A binder for this site has to cover exposed nonpolar side chains on the target's strands and on a neighbouring helix, while also accommodating the acidic and polar groups among them. Shielding nonpolar surface from water is favorable, but burying a charge without a partner is costly. The target is an RNA-binding S4 domain-containing protein from Pseudomonadota.

Target sequence: MVRLDKWLWAARFFKTRSAAQQAIEGGKVKLNGERTKPARDLKPGDTLVIHIGDHEWVIVVARLSDRRGPASVARTLYEEDPASHARRQEQVANRRLMSEPAAGRHGRPTKRERRLLERWRRSG

The starting design is a 76-residue helical minibinder: HEDEGLTPAERWRREIRRARRYALELEREAEREIDAGADEDEVLERLRERGARRGPVYGEQARFYLRRLALRRAAQ

Folding the sequences together gives this model.
Amino acid sequence: MVRLDKWLWAARFFKTRSAAQQAIEGGKVKLNGERTKPARDLKPGDTLVIHIGDHEWVIVVARLSDRRGPASVARTLYEEDPASHARRQEQVANRRLMSEPAAGRHGRPTKRERRLLERWRRSG
Amino acid sequence: HEDEGLTPAERWRREIRRARRYALELEREAEREIDAGADEDEVLERLRERGARRGPVYGEQARFYLRRLALRRAAQ
């Protein structure tokens, strides 16, 4: 069994366990739709909604771990809702458009932005 | 008519919400069939294919939630 705060650190959502605890206590993490506590034991299949900055991650716990490995290993601990992934990619694209005026001079979604949204349909 | 007045992004978000509702119903249907004794792998594959036939967004959402069900059952 693995505590929620340790798992979030192991999966690299937070740099430290203390940061994970603070996020959970601050309501930035929902477990199966509800506020939760750092000490909750996770199970595979649990759904987490995690707010980090302006981004929302919707994930399902795939494996338990109490060790923090490299990013490639951390990604194997969860699967992300395709809608969540697409929203983050859209947010990243919009931020680039604001910092690169030539890419966003039309004021509407570009072909590139639409292609990012369509790629989401294929990726899991 | 249904899409009248919506931007492409708004139509896409609405389609995702509809696909999520649909996928949650497939998850519940899968759970009921498996609990009743049906073969888990056969049920999950059939319902994944049904989602994919409904449309690409529906297929992706079905795959995600049916995978969630499989993970929950393996953890029991």

All structures and effects on binding here come from a predictive model, so they are presumably sensible estimates, but none has been measured. Each candidate makes changes to the reference, the best binder so far, and is compared with it.

## Candidate 1: positions 64 and 67

F64→Y and R67→K both alter the binder's helix 3. F64 rests against the target's V60, E80, D81 and P82, while R67 forms a salt bridge with the target's E79. Predicted binding is greatly reduced, and the model cannot place the binder reliably. The added hydroxyl may lack a partner, or lysine may pair less well with the glutamate.

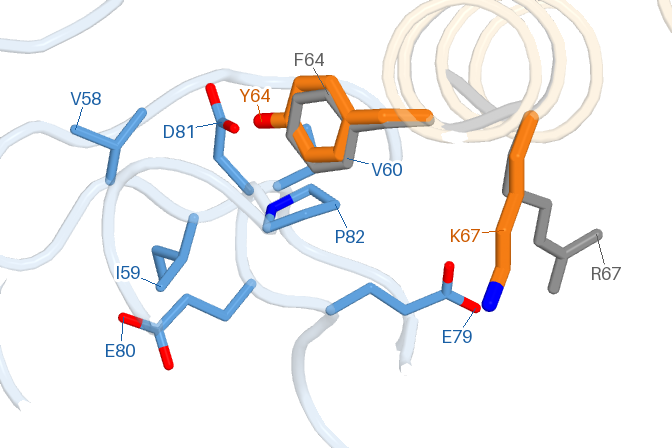
F64→Y and R67→K overlaid on the reference pose near the target's V60 and E79 to P82, with old side chains gray, new ones orange and target residues blue. These views use one predicted model apiece and draw its polar contacts as dashes; only those that persist from model to model count as bonds in the text.

## Candidate 2: position 71

L71→K replaces a helix 3 leucine that touches the target's A62. The change is predicted to be strongly deleterious, leaving no dependable binding geometry. A charged amine probably suits this nonpolar spot poorly.

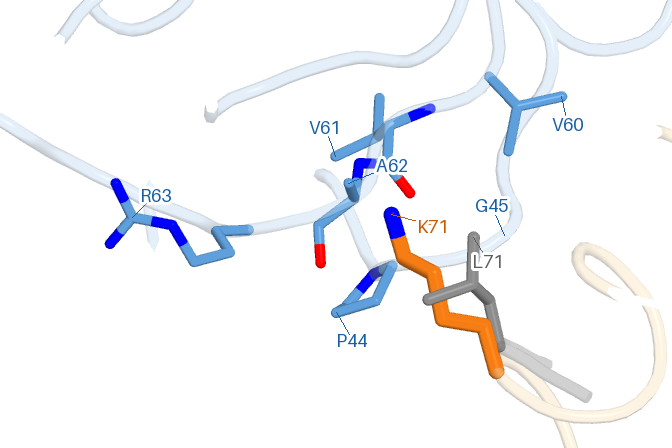
L71→K overlaid on the reference pose beside the target's P44, V60 and A62.

## Candidate 3: position 13

R13→V removes the helix 1 arginine that pairs with the target's E90. Predicted binding is essentially unchanged, and the reference stays. Valine makes no lasting contact, but the binder's R20 gains a salt bridge to the target's D81, which may offset the loss.

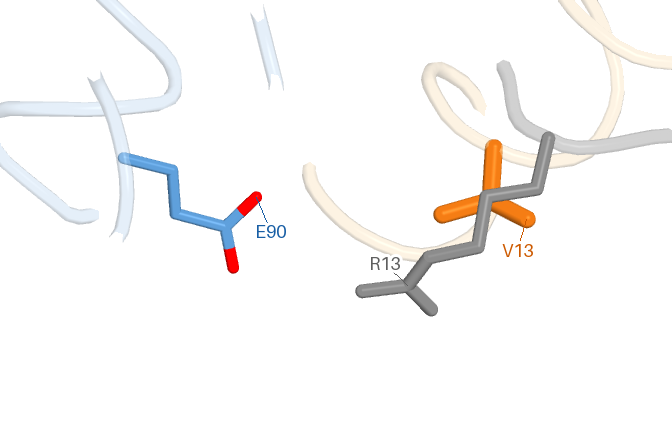
R13→V shown with the target's E90.

## Candidate 4: positions 61 and 71

Q61→G removes a hydrogen bond to the target's D81, and L71→V shortens the side chain against the target's A62. Predicted binding is sharply reduced, with no clear placement. Both new residues reach less far and favor helices less, so either could be responsible.

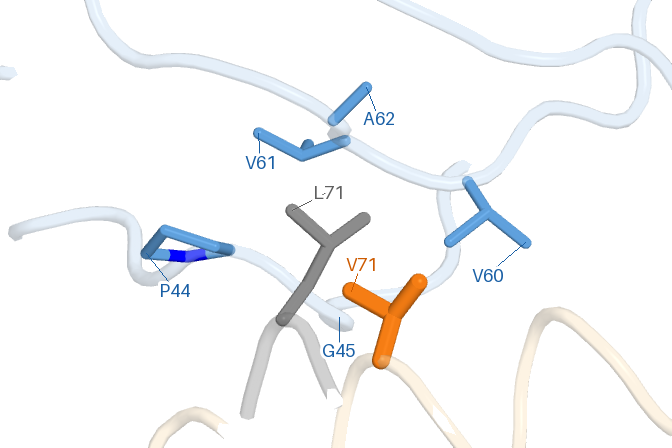
L71→V beside the target's P44, V60 and A62.

## Candidate 5: position 8

P8→V changes a helix 1 proline with no persistent target contact. It is predicted to be deleterious, and the binder's position becomes uncertain. The contacts do not explain why.

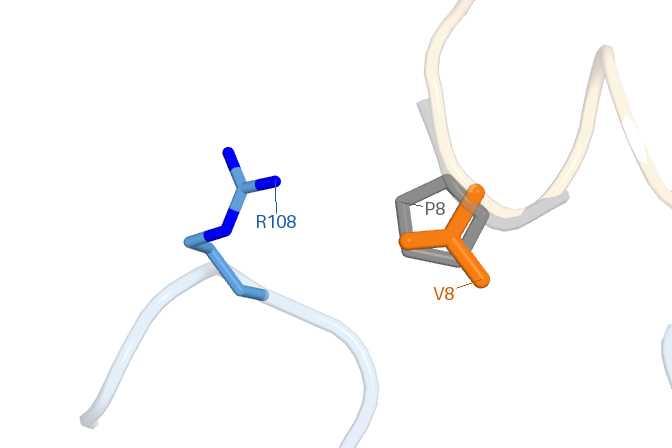
P8→V overlaid on the reference pose with the target's R108.

## Candidate 6: positions 49 and 64

E49→R reverses a helix 2 charge that has no regular target partner. F64→W enlarges the ring lying on the target's V60 and E80 to P82. Predicted binding is improved, and both changes enter the reference.

W64 keeps the old contacts, extends to the target's V58 and I59, and hydrogen-bonds to the backbone of its E79. The binder's L71 also reaches the target's V60, while R49 stays out of contact. Tryptophan offers a broad nonpolar face together with an NH donor, which makes it the likelier contributor, although neither change is tested alone.

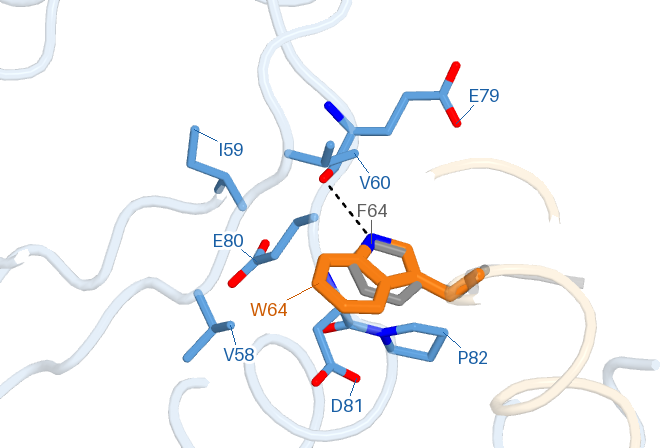
F64→W among the target's V58 to V60 and E79 to P82.

## Candidate 7: positions 16, 60, 63 and 71

This candidate combines I16→L, E60→Q, R63→Q and L71→S. In the current reference, I16 touches the target's W120, and E60 lies against its P82, W120 and S123, hydrogen-bonding to the last two. R63 bonds to the backbone of the target's G124, and L71 covers its V60 and A62.

Predicted binding is much reduced, and no reliable complex emerges. Serine's loss of nonpolar coverage is one plausible cause among several.

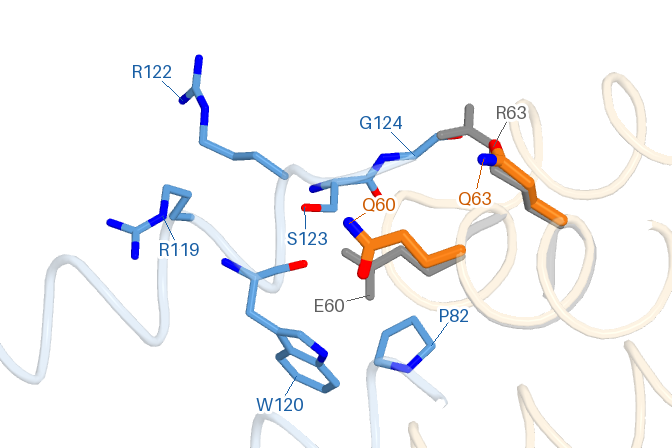
E60→Q and R63→Q overlaid on the reference pose near the target's P82, W120, S123 and G124.

## Candidate 8: positions 60 and 75

E60→R reverses the charge beside the target's P82, W120 and S123, while A75→D alters the alanine touching its P44. The pair is predicted to be highly deleterious, with the binding mode unresolved. Arginine may crowd the site or be repelled by the target's arginine-rich tail, and aspartate puts a charge against a nonpolar ring.

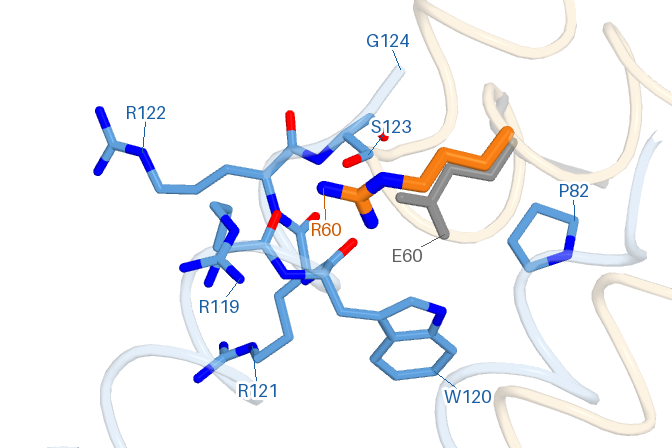
E60→R overlaid on the reference pose near the target's P82 and R119 to G124.

## Candidate 9: positions 13 and 68

R13→H changes the partner of the target's E90. R68→A trims a helix 3 arginine that hydrogen-bonds to the target's T47 and lies across its V60. Predicted binding is greatly reduced, and the model settles on no trustworthy arrangement. Since the starting design tolerates valine at 13, suspicion falls more on alanine, which supplies neither arginine's reach nor its polar tip.

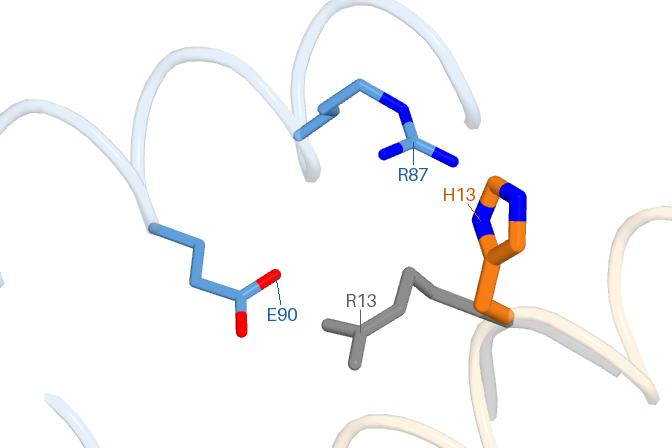
R13→H overlaid on the reference pose with the target's R87 and E90.

## Candidate 10: positions 13 and 48

R13→M removes the charge facing the target's E90, and R48→Y replaces a helix 2 residue with no stable target contact. Together they are predicted to be strongly deleterious, leaving the placement in doubt. The salt bridge may matter more in this reference, or tyrosine may disturb the binder's fold.

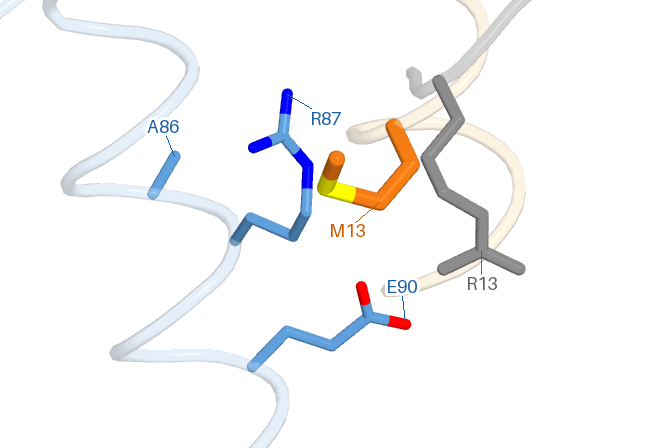
R13→M near the target's A86, R87 and E90.

## Candidate 11: positions 63 and 68

R63→M and R68→Y replace the arginines that hydrogen-bond to the target's G124 backbone and T47, respectively. Predicted binding is severely reduced, without a credible bound structure. Methionine cannot donate the first bond, and a rigid ring may be unable to reproduce the second while also lying on the target's V60.

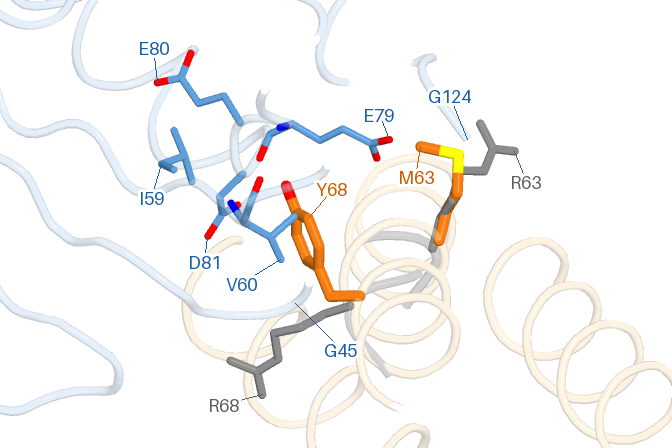
R68→Y and R63→M overlaid on the reference pose near the target's V60, E79 and G124.

## Candidate 12: positions 13, 60, 68 and 75

Here R13→Q, E60→D, R68→F and A75→G come together. The old residues meet the target at E90; at P82, W120 and S123; at T47 and V60; and at P44, respectively. The set is predicted to be highly deleterious, and the docking is uncertain. Phenylalanine offers no hydrogen bond and glycine tends to loosen helices, but the effects cannot be separated.

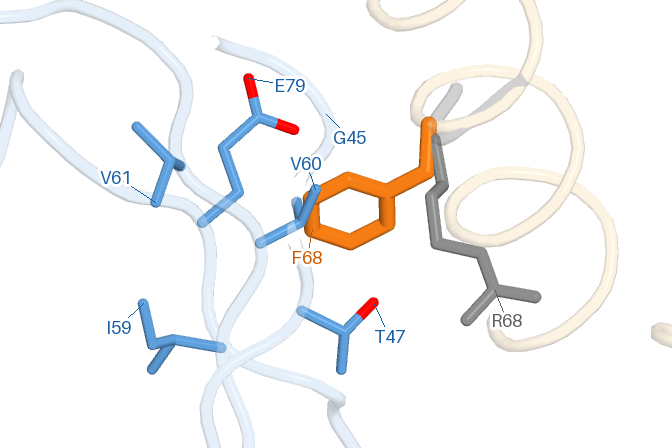
R68→F overlaid on the reference pose beside the target's T47 and V60.

## Candidate 13: positions 13 and 16

R13→L and I16→L alter helix 1 where it meets the target's E90 and W120, respectively. Predicted binding is reduced, and the model is unsure where the binder sits. The lost charge pair or the shifted branch point at 16 could account for this.

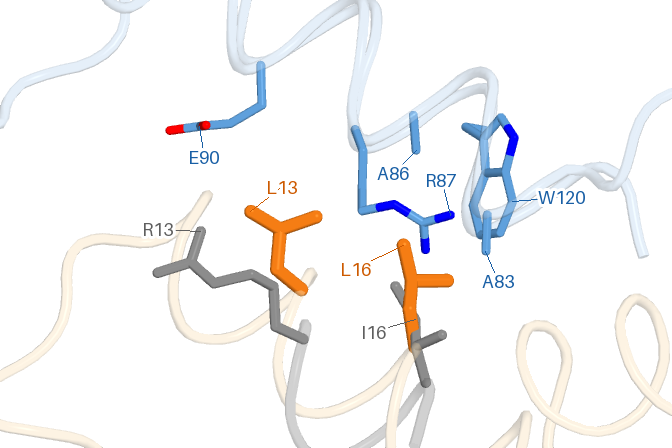
I16→L and R13→L near the target's A83, E90 and W120.

## Candidate 14: position 60

E60→A shortens the glutamate that touches the target's P82 and hydrogen-bonds to its W120 and S123. Predicted binding is greatly improved, and this becomes the reference.

Alanine still touches the target's P82 and W120, but the hydrogen bonds are gone. They may never have repaid the cost of partly burying a carboxylate near the target's acidic E80 and D81. Alanine also favors a helix. The glutamine, arginine and aspartate tried here are all larger and polar, consistent with this reading, though each came with other changes.

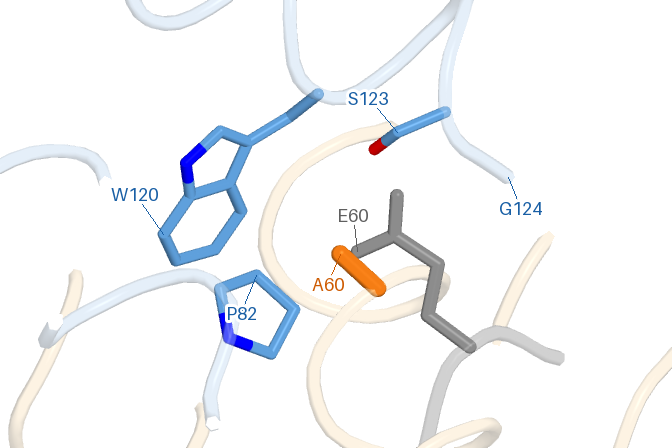
E60→A with the target's P82, W120, S123 and G124.

## Candidate 15: positions 11 and 72

R11→E changes a helix 1 residue that only grazes the target's G107. R72→V replaces a helix 3 arginine that lies on the target's G45 and hydrogen-bonds to that backbone and to the target's N32. A large reduction in binding is predicted, with no well-defined complex. Valine can make neither bond, so position 72 is the likelier cause.

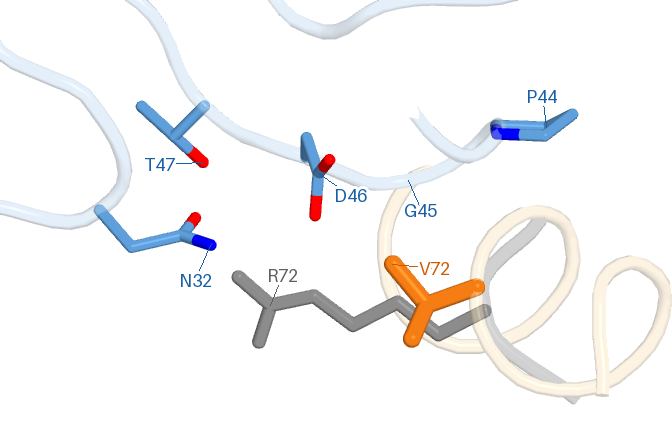
R72→V overlaid on the reference pose near the target's N32, G45 and T47.

## Candidate 16: positions 4, 12, 20 and 31

The changes are E4→A in a loop, and W12→Q, R20→E and E31→N in helix 1. Only W12 has consistent target contacts, with L117 and W120. The combination is predicted to be beneficial, and all are carried forward.

Q12 just brushes the target's A86, while A4 and N31 remain out of contact. The binder's I16 and E20 now lie against the target's A83, and L71 reaches its P44. Releasing the target's tail may let the binder seat better, but no single change can be credited. E20 also approaches the target's D81, a like-charge pairing that would ordinarily be unfavorable.

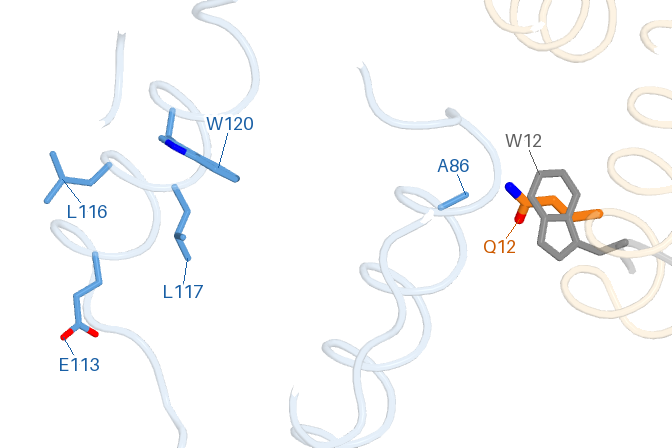
W12→Q with the target's A86, L117 and W120.

## Candidate 17: position 22

Y22→L replaces a helix 1 tyrosine that makes no sustained target contact. It is predicted to be strongly deleterious, and the binder has no assured placement. Interface contacts give no explanation, though the ring may support the binder's own fold.

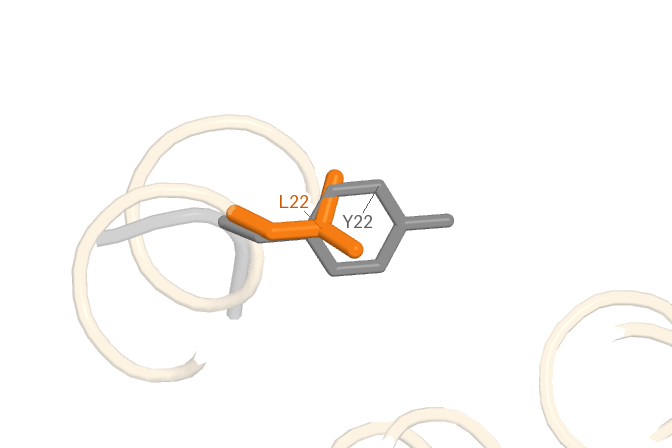
Y22→L overlaid on the reference pose, with no target residue close enough to draw.

## What the predictions favor

The best design is candidate 16, carrying E4→A, W12→Q, R20→E, E31→N, E49→R, E60→A and F64→W. Its interface is modelled with confidence, and its predicted binding is greatly improved over the start.

Final sequence: HEDAGLTPAERQRREIRRAERYALELEREANREIDAGADEDEVLERLRRRGARRGPVYGAQARWYLRRLALRRAAQ

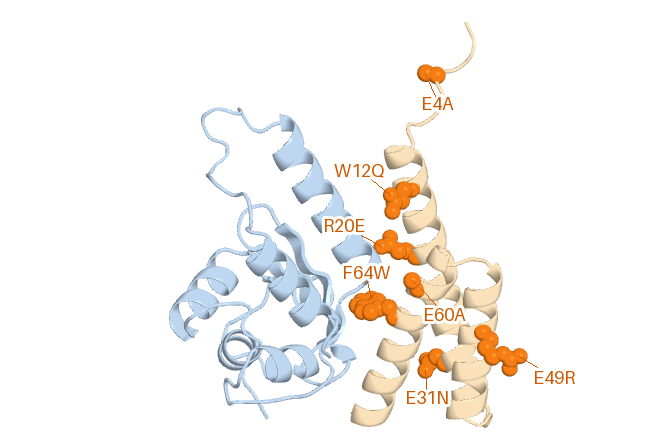
The final complex, with the target pale blue, the binder pale orange and side chains that differ from the start as orange spheres.

The predictions favor an interface carried by the binder's helix 3. At its centre, tryptophan at 64 spans the target's V58 to V60 and E80 to P82 and hydrogen-bonds to the E79 backbone. A small nonpolar residue suits position 60, against the target's P82. Leucine at 71 covers the target's P44, V60 and A62, and alanine at 75 also meets that proline.

Long polar side chains surround this patch: the binder's Q61, R67, R68 and R72 engage the target's D81, E79, T47 and N32, respectively. Helix 1 adds I16 against the target's A83 and R13 paired with its E90, a salt bridge that appears dispensable in the starting design. Contact with the target's W120 seems unnecessary.

The predictions argue against charge at 60 or 71 and against replacing the binder's P8 or Y22 as tried here, even though neither steadily touches the target. More tentatively, since the evidence comes from combined changes, they disfavor shrinking 61 or 71, putting a charge at 75, and giving up the arginines at 67, 68 and 72.